Side-chain requirements for a minibinder against a bacterial nucleotidyl transferase domain

The binder covered a surface formed by a helix, a strand and the loops and helical turns nearby, on a bacterial polymerase nucleotidyl transferase domain-containing protein. Exposed aromatic and aliphatic side chains lay there among charged and polar ones. All structures were models, and the effect of each change on binding was assessed by computation, not by experiment.

Target sequence: MGTKHQIFPTKELLDQNRSEIREICRRYAVHSLRLFGSIALGKGHRDSDIDILVRFKRPVGFFHLVRLERELSKLLGVTVDLVTEKSLSPYIRTQVMASSRVLYESA

Starting binder sequence: SEEEEEEIAEAVEEVKEVGRKYFRNKEFAREIAKKMNKLAKRYRAAKDNPEELEKVEREIKQVVRRVLDVLDQ

The predicted pose of the binder on its target:
Amino acid sequence: MGTKHQIFPTKELLDQNRSEIREICRRYAVHSLRLFGSIALGKGHRDSDIDILVRFKRPVGFFHLVRLERELSKLLGVTVDLVTEKSLSPYIRTQVMASSRVLYESA
Amino acid sequence: SEEEEEEIAEAVEEVKEVGRKYFRNKEFAREIAKKMNKLAKRYRAAKDNPEELEKVEREIKQVVRRVLDVLDQ
């Protein structure tokens, strides 16, 4: 057996789980997910959260948001931090959108 | 924004109602309600401070996570 590599929160982890992420997103009425923050910038480490900007197809409450966050974290085995576009300050929102990458977008 | 303030107010009432309706542990329910009331006050006071608004919303998520941990046991 070859050398094992430690797996930590990376873009590759997200790519490996894309089908399951899409299934979860459909169940939670997600319009789009965008990766941002340290993982998106290639600066993540073992204990990094995966920062994701979410847009929903309809208004949702905090319980809906947190349930989605928990399902994604459970799937990936790492902490996912979901934020909505409205929760970001205008300055940070601009920076997030400029540096983010799409993980999922509904048809 | 006014929509965000309404969303926070609705979230506060939702969390308090869940605590009242579903928790047999009334002390935990009161703790949750007290914390949510404090967060609502902080949110209203932070209208002109985007960093504080984000911090309050993050704390609301933490409270909701605690509530879900209890409910999903």
């Amino acid at each position: 057996m070859g050398t094992k590599h430690q797996i930590f929160p990376t873009k590759e982890l997200l790519d490996q789980n894309r089908s399951e992420i899409r299934e979860i997103c459909r169940r939670y009425a997600v319009h789009s997910l965008r990766l941002f923050g340290s993982i998106a910038l290639g600066k993540g480490h073992r204990d990094s959260d995966i920062d994701i900007l979410v847009r929903f197809k309809r208004p949702v409450g905090f319980f809906h948001l947190v349930r989605l966050e928990r399902e994604l974290s459970k799937l990936l085995g790492v902490t996912v931090d979901l934020v909505t576009e409205k929760s970001l300050s205008p300055y940070i929102r601009t920076q997030v959108m400029a540096s983010s990458r799409v993980l999922y977008e509904s048809a | 924004s006014e929509e965000e303030e309404e969303e926070i107010a609705e979230a506060v009432e939702e969390v308090k109602e869940v605590g009242r309706k579903y928790f047999r542990n009334k002390e935990f329910a009161r703790e949750i309600a007290k914390k949510m009331n404090k967060l609502a006050k902080r949110y209203r006071a932070a209208k002109d401070n985007p960093e504080e608004l984000e911090k309050v919303e993050r704390e609301i998520k933490q409270v909701v996570r605690r509530v879900l941990d209890v409910l999903d046991q």

The 73-residue binder met this surface with its first and third helices. Ile8, Ala11, Glu14, Val15 and Val18, from the first, lay against target Phe62 or Phe63. The third added hydrophobic contacts through Ile60, Val64, Val67 and Leu68, while its charged residues paired with target Glu69, Arg70 and Asp81. Each mutant was made from, and compared with, the best design up to that point, called the baseline. All edits refer to binder residues.

1. Glu3Arg, Ile60Leu, Val67Trp and Asp69Met together gave a far poorer predicted binder. In the baseline, binder Ile60 and Val67 had rested on target Phe62 and Phe63, respectively, and binder Asp69 had formed a salt bridge with target Arg70. Methionine cannot supply that charge, and tryptophan may have been too bulky, but the mutant could not be placed reliably enough to tell.

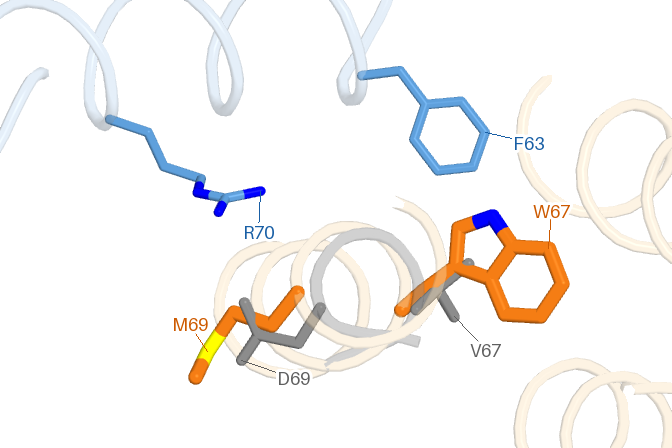
Val67Trp and Asp69Met beside target Phe63 and Arg70, with old side chains in gray, new ones in orange and target residues in blue. Throughout, dashed lines are the polar contacts of just the one model drawn; the text goes by what most predictions agree on, which may be fewer bonds.

2. With Ile8Lys, Glu57Asp, Val67Arg and Leu68Ala, computed binding went down sharply. No dependable bound arrangement emerged. Two hydrophobic neighbours of the target phenylalanines had become charged, and binder Leu68, which had spanned target Phe63, Val66, Arg67 and Arg70, had been cut to a methyl group. Any of these could have been costly.

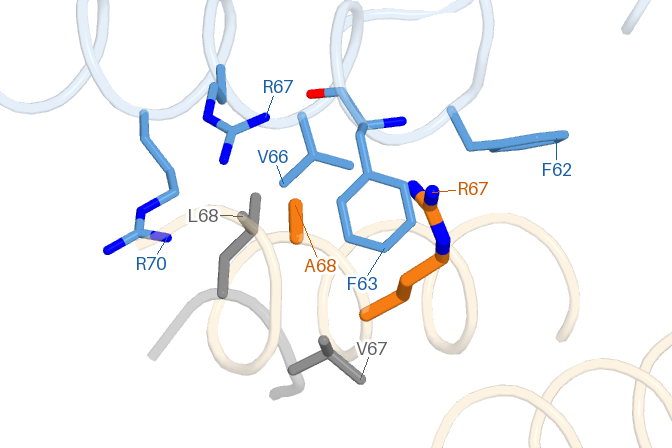
Leu68Ala and Val67Arg with target Phe62, Phe63, Val66, Arg67 and Arg70, the mutant laid onto the earlier design's pose.

3. The pair Glu4Gln and Val67Ile left predicted binding about the same and was not retained. Binder Glu4 had only grazed target Lys86, whereas glutamine formed a hydrogen bond to the backbone of target Leu88. Isoleucine took over valine's contact with target Phe63. The new hydrogen bond brought no evident benefit in this setting.

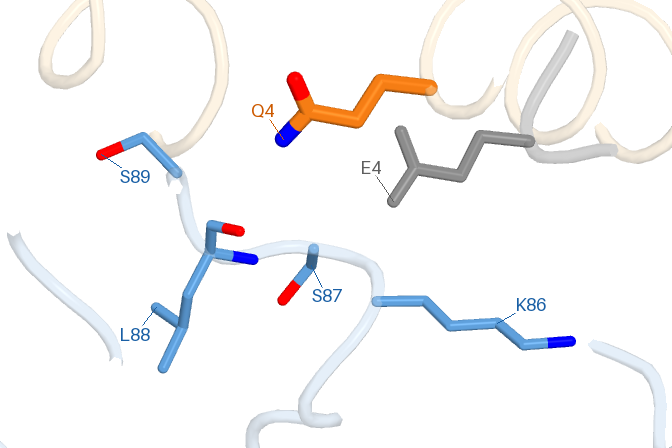
Glu4Gln beside target Lys86, Ser87, Leu88 and Ser89.

4. Combining Glu54Gln, Glu57Ser, Lys61Glu and Arg65His was predicted to weaken binding. Binder Lys61 had bridged to target Glu69 and Asp81 and hydrogen-bonded to the backbone of target Leu82, and binder Arg65 had also paired with Glu69. Reversing one positive charge and largely removing the other plausibly disfavoured this acidic site, although the mutant's position was too uncertain to show it.

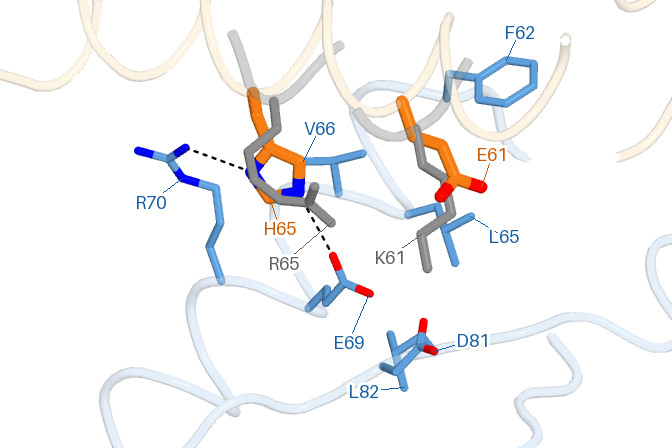
Lys61Glu and Arg65His with target Phe62, Leu65, Val66, Glu69, Arg70, Asp81 and Leu82.

5. Pro50Ser with Asp72His made no appreciable difference to computed binding, so the baseline stood. Binder residue 50 exchanged its contact with target Pro90 for one with Ser89. Histidine gave up the aspartate's salt bridge to target Arg70, while binder Gln73 gained a hydrogen bond to target Arg67. These peripheral contacts were apparently minor or offset one another.

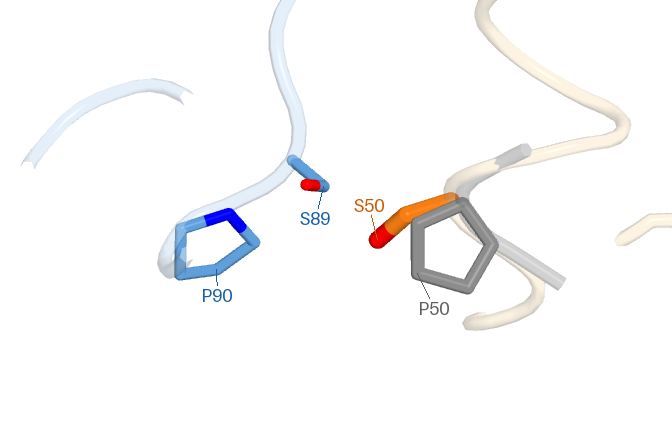
Pro50Ser beside target Ser89 and Pro90.

6. The mutant carrying Pro50Ile and Glu57Asp was a poorer predicted binder. Isoleucine preserved the contact with target Pro90. Binder Glu57, however, had lain against target Phe62, and aspartate, shorter by one methylene, merely brushed Phe62 and Ser87. Lost reach was a reasonable explanation, though the two edits were not separated.

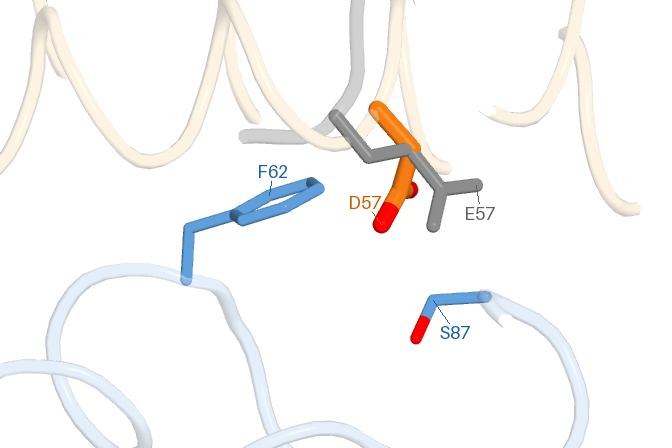
Glu57Asp beside target Phe62 and Ser87.

7. Ile8Val and Ala11His were predicted to destabilize the complex. The smaller valine no longer reached target Phe62, while histidine kept alanine's contact with that ring and extended to target Gly61. The cost may have come from the lost packing or from fitting a rigid, polar ring against the target's loop.

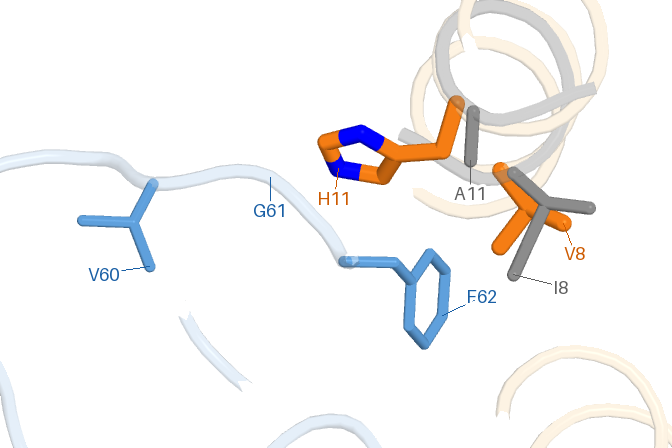
Ala11His and Ile8Val near target Val60, Gly61 and Phe62.

8. Computed binding fell with Val18Gln and Val64Phe. Binder Val18 had touched target Phe63, and binder Val64 had sat among target Phe62, Phe63 and Val66. The mutant had no trustworthy bound model, so crowding by the new ring and added polarity beside Phe63 both remained conjectures.

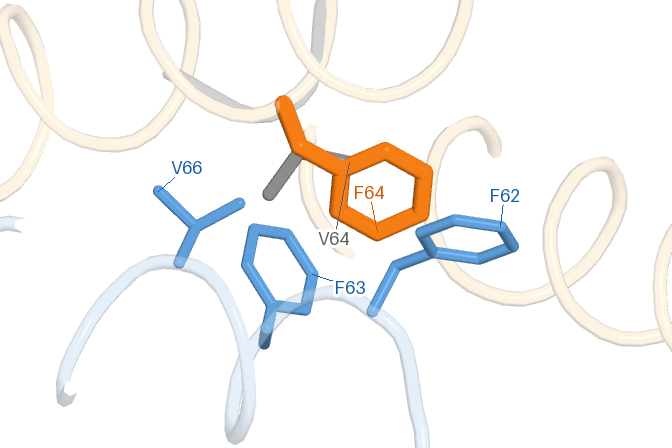
Val64Phe among target Phe62, Phe63 and Val66.

9. Lys61Leu, made with Leu68Ile, weakened predicted binding. Leucine at binder position 61 still touched target Phe62, but lost the lysine's packing on target Leu65 and Val66, its salt bridges and its backbone hydrogen bond. Isoleucine at 68 fell short of target Arg70. The first loss suggested that this site suited a long aliphatic chain ending in a positive charge.

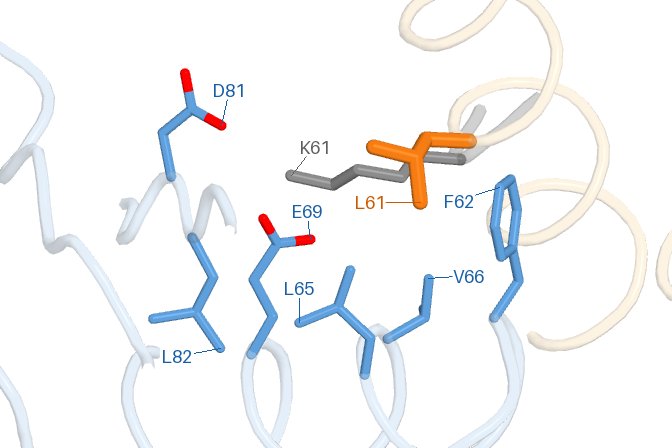
Lys61Leu with target Phe62, Leu65, Val66, Glu69, Asp81 and Leu82.

10. Val64Ser, Arg65Glu, Leu68Met and Asp72Tyr produced a large drop in computed binding. How the mutant would sit was unresolved. The edits put a hydroxyl into the hydrophobic centre, placed an acid where binder Arg65 had paired with target Glu69, and removed a charged partner of target Arg70, so several causes were possible.

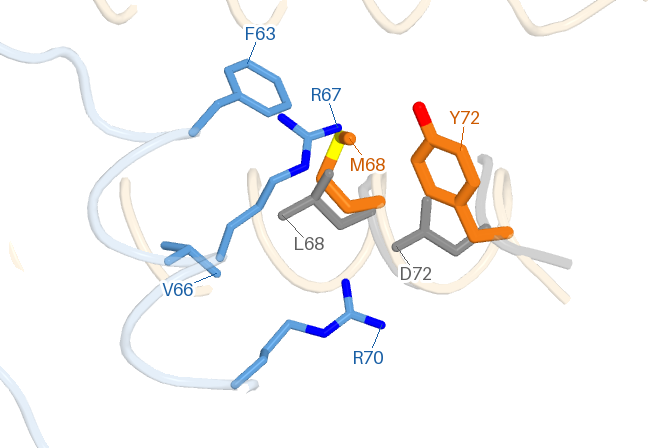
Leu68Met and Asp72Tyr with target Phe63, Val66, Arg67 and Arg70, the mutant superposed on the earlier design's pose.

11. Pro50Glu, Glu57Phe, Ile60Met and Val64Ala yielded a far better predicted binder, and all four passed into a new baseline. Where binder Glu57 had touched only target Phe62, phenylalanine also reached target Leu65, Val83 and Ser87, presumably burying more nonpolar surface. Binder Glu50 left target Pro90 to hydrogen-bond with Ser89 and lie against Ile92. Binder Met60 and Ala64 kept their predecessors' contacts.

In the first helix, binder Ile8 lost target Phe62, but binder Glu3 gained target Lys86 and a salt bridge to Arg93, and binder Glu4 met target Leu88. The improvement could not be assigned to any single edit.

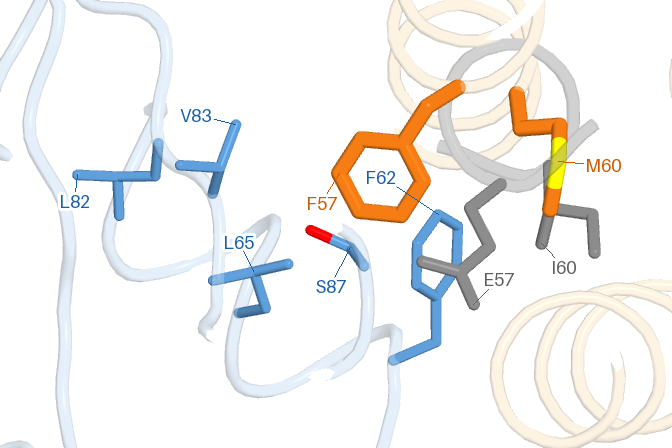
Glu57Phe and Ile60Met with target Phe62, Leu65, Leu82, Val83 and Ser87.

12. Glu7Asp, Glu14Tyr, Phe57Tyr and Leu68Gln were predicted to weaken binding greatly. The binder shifted, and its Asp7 lost target Lys86. Binder Glu14 had by now been accepting hydrogen bonds from the backbone of target Phe62 and Phe63, at the start of their helix, and tyrosine did not reproduce them. Binder Tyr57 bonded to target Thr84 but left Leu65 and Val83, while binder Gln68 left target Phe63 and Arg67. The new polar contact apparently could not offset these losses.

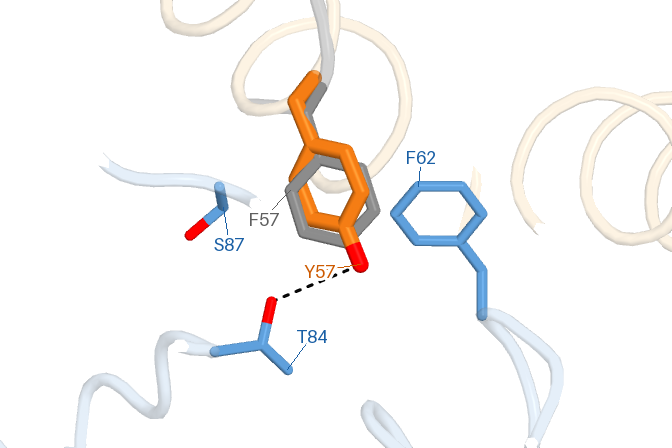
Phe57Tyr with target Phe62, Thr84 and Ser87, the old binder laid onto the new pose.

13. The combination of Val18Pro, Phe57Lys, Ala64Ile and Asp69Glu strongly destabilized the predicted complex. No credible placement was found. Proline may have disrupted the binder's first helix, lysine brought a charge to the ring's site beside target Phe62 and Leu65, and isoleucine added bulk between target Phe62, Phe63 and Val66.

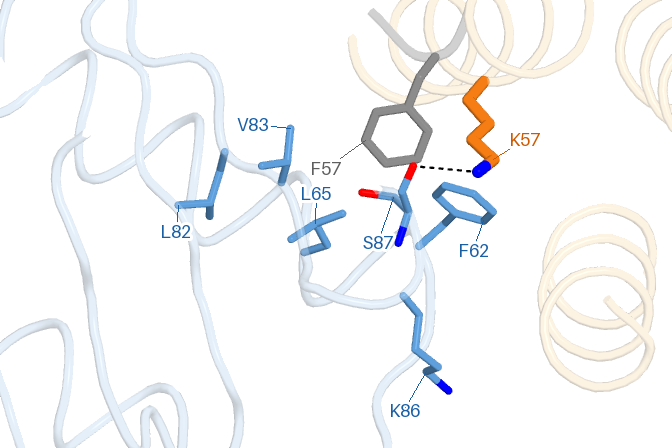
Phe57Lys with target Phe62, Leu65, Leu82, Val83, Lys86 and Ser87.

14. After Ala11Gln and Val15Phe, computed binding was essentially unchanged, and neither edit was kept. Glutamine added hydrogen bonds to the backbone of target Val60 and Phe62, and phenylalanine touched target Phe62 and Phe63 as valine had. Binder Glu7 gained a salt bridge to target Lys86, but binder Glu3 lost target Lys86 and Arg93, and binder Glu4 lost target Leu88. Gains and losses may have cancelled.

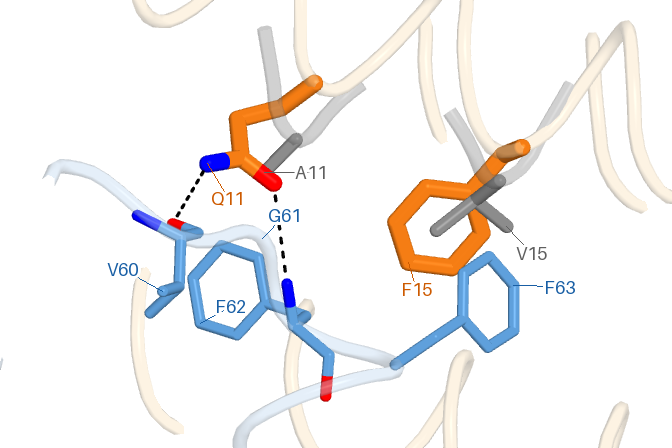
Ala11Gln and Val15Phe with target Val60, Gly61, Phe62 and Phe63, the old binder superposed on the new pose.

15. Glu4Gln and Val67Ile, the edits of mutant 3, were this time predicted to strengthen binding greatly, and both joined the baseline. Binder Glu4 had lain on target Leu88 and Ser89; glutamine kept these, added Ser87 and hydrogen-bonded to its backbone. Binder Ile67 stayed on target Phe63, and binder Glu7 gained a hydrogen bond to target Thr84, although binder Arg65 now lay near the like-charged target Arg70. The edits inherited from mutant 11 had perhaps positioned the first helix so that glutamine's amide could be useful.

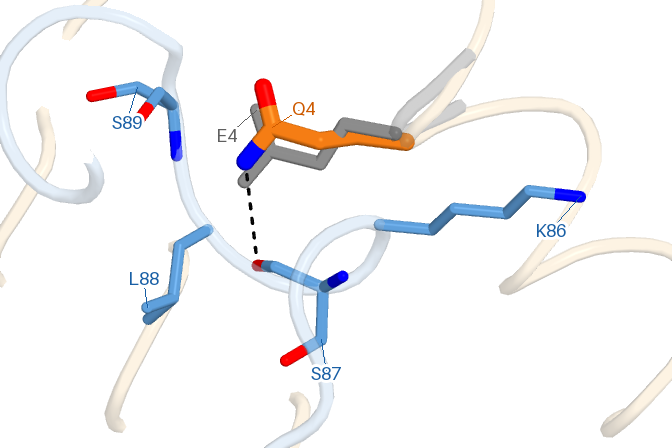
Glu4Gln alongside target Lys86, Ser87, Leu88 and Ser89.

16. Computed binding went up with Phe23Ile and Arg65Ser, and this mutant became the baseline. Serine replaced the close approach of two positive charges with hydrogen bonds to target Arg70, one through the backbone. Binder Glu54 also ceased to crowd the like-charged target Asp81, while binder Asp72 lost its bridge to Arg70. Relief of repulsion was a likely contributor. Binder residue 23, in a loop, made no lasting target contact in either form, though an indirect effect was possible.

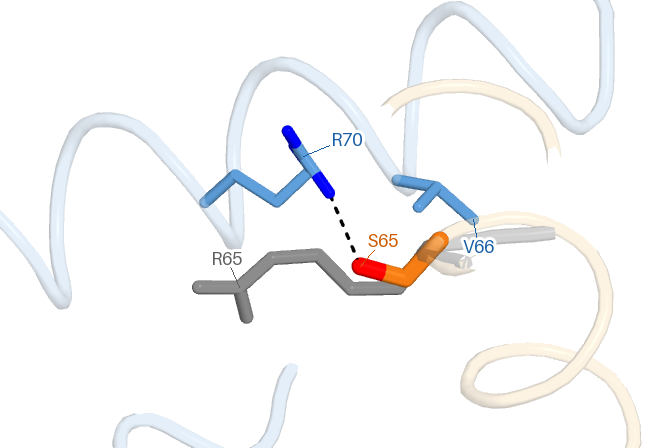
Arg65Ser beside target Val66 and Arg70.

17. Glu14Lys, Val15Leu, Phe57Gln and Asp69Arg gave a much poorer predicted binder. Lysine lost the glutamate's hydrogen bonds to the backbone of target Phe62 and Phe63, while leucine kept valine's contacts. Glutamine bonded to the backbone of target Ser87 but abandoned the ring's packing on Phe62 and Leu65. Binder Arg69 scarcely met target Arg70, with which aspartate had paired. The charge reversals and the lost ring probably outweighed a restored bridge from binder Asp72 to Arg70.

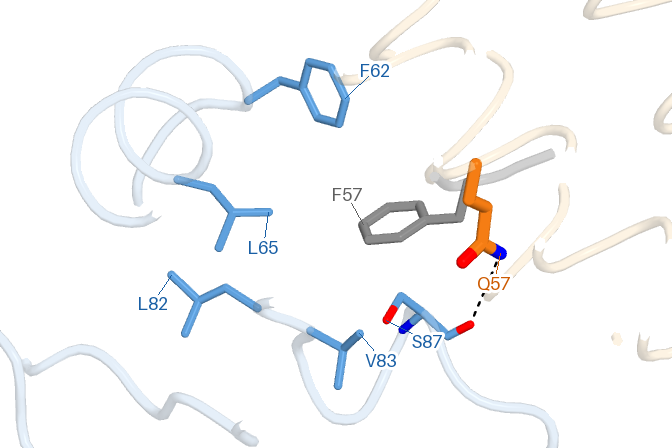
Phe57Gln with target Phe62, Leu65, Leu82, Val83 and Ser87.

18. Arg58Lys and Ala64Leu lowered computed binding. Lysine preserved the salt bridge to target Asp81 and added one to target Asp49, and leucine touched the same target residues as alanine. The contacts at the edited sites thus did not explain the decline. Elsewhere, binder Val15 lost target Phe62 and binder Glu54 again approached target Asp81, perhaps because the larger leucine altered the fit.

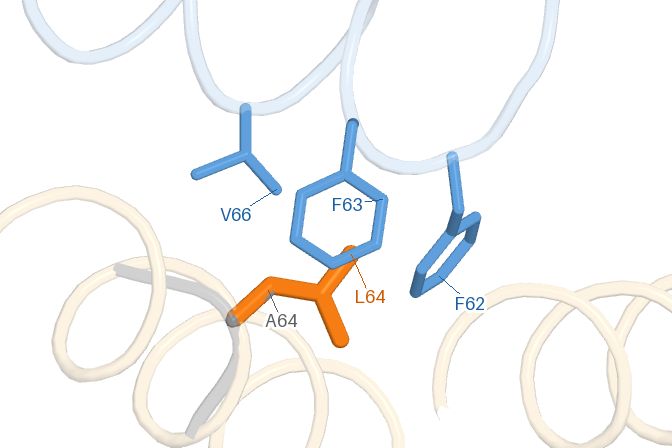
Ala64Leu among target Phe62, Phe63 and Val66.

The best design overall was mutant 16, which carried Glu4Gln, Phe23Ile, Pro50Glu, Glu57Phe, Ile60Met, Val64Ala, Arg65Ser and Val67Ile. It was a far better predicted binder than the starting design, and its interface was modelled with confidence.

Final binder sequence: SEEQEEEIAEAVEEVKEVGRKYIRNKEFAREIAKKMNKLAKRYRAAKDNEEELEKVFREMKQVASRILDVLDQ

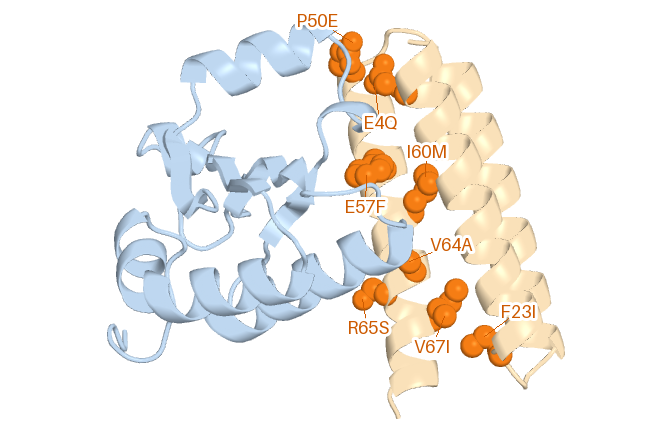
The whole final complex, with the target in pale blue, the binder in pale orange and the side chains that differ from the start as orange spheres.

The predictions favoured a close hydrophobic fit around target Phe62, Phe63, Leu65 and Val66. This came from phenylalanine at binder position 57, a small alanine at 64, leucine at 68, and nonpolar side chains at 15, 18, 60 and 67. Around this centre they favoured matched polar groups: binder Glu14 at the start of the target helix, Lys61 facing target Glu69 and Asp81, and Ser65 and Asp69 beside target Arg70. Binder Gln4 and Glu50 engaged the target stretch from Ser87 to Ile92, although the value of the Gln4 and Ile67 pair depended on the rest of the design.

Mutants fared worse in the predictions when they replaced Phe57 with a more polar residue, put anything larger than valine at 64, removed the charge of Lys61, or replaced Glu14 or Leu68. Because edits always came in groups, these preferences remained inferences. They suggested preserving the packing on the two target phenylalanines, keeping like charges apart, and not giving up that packing for an extra hydrogen bond.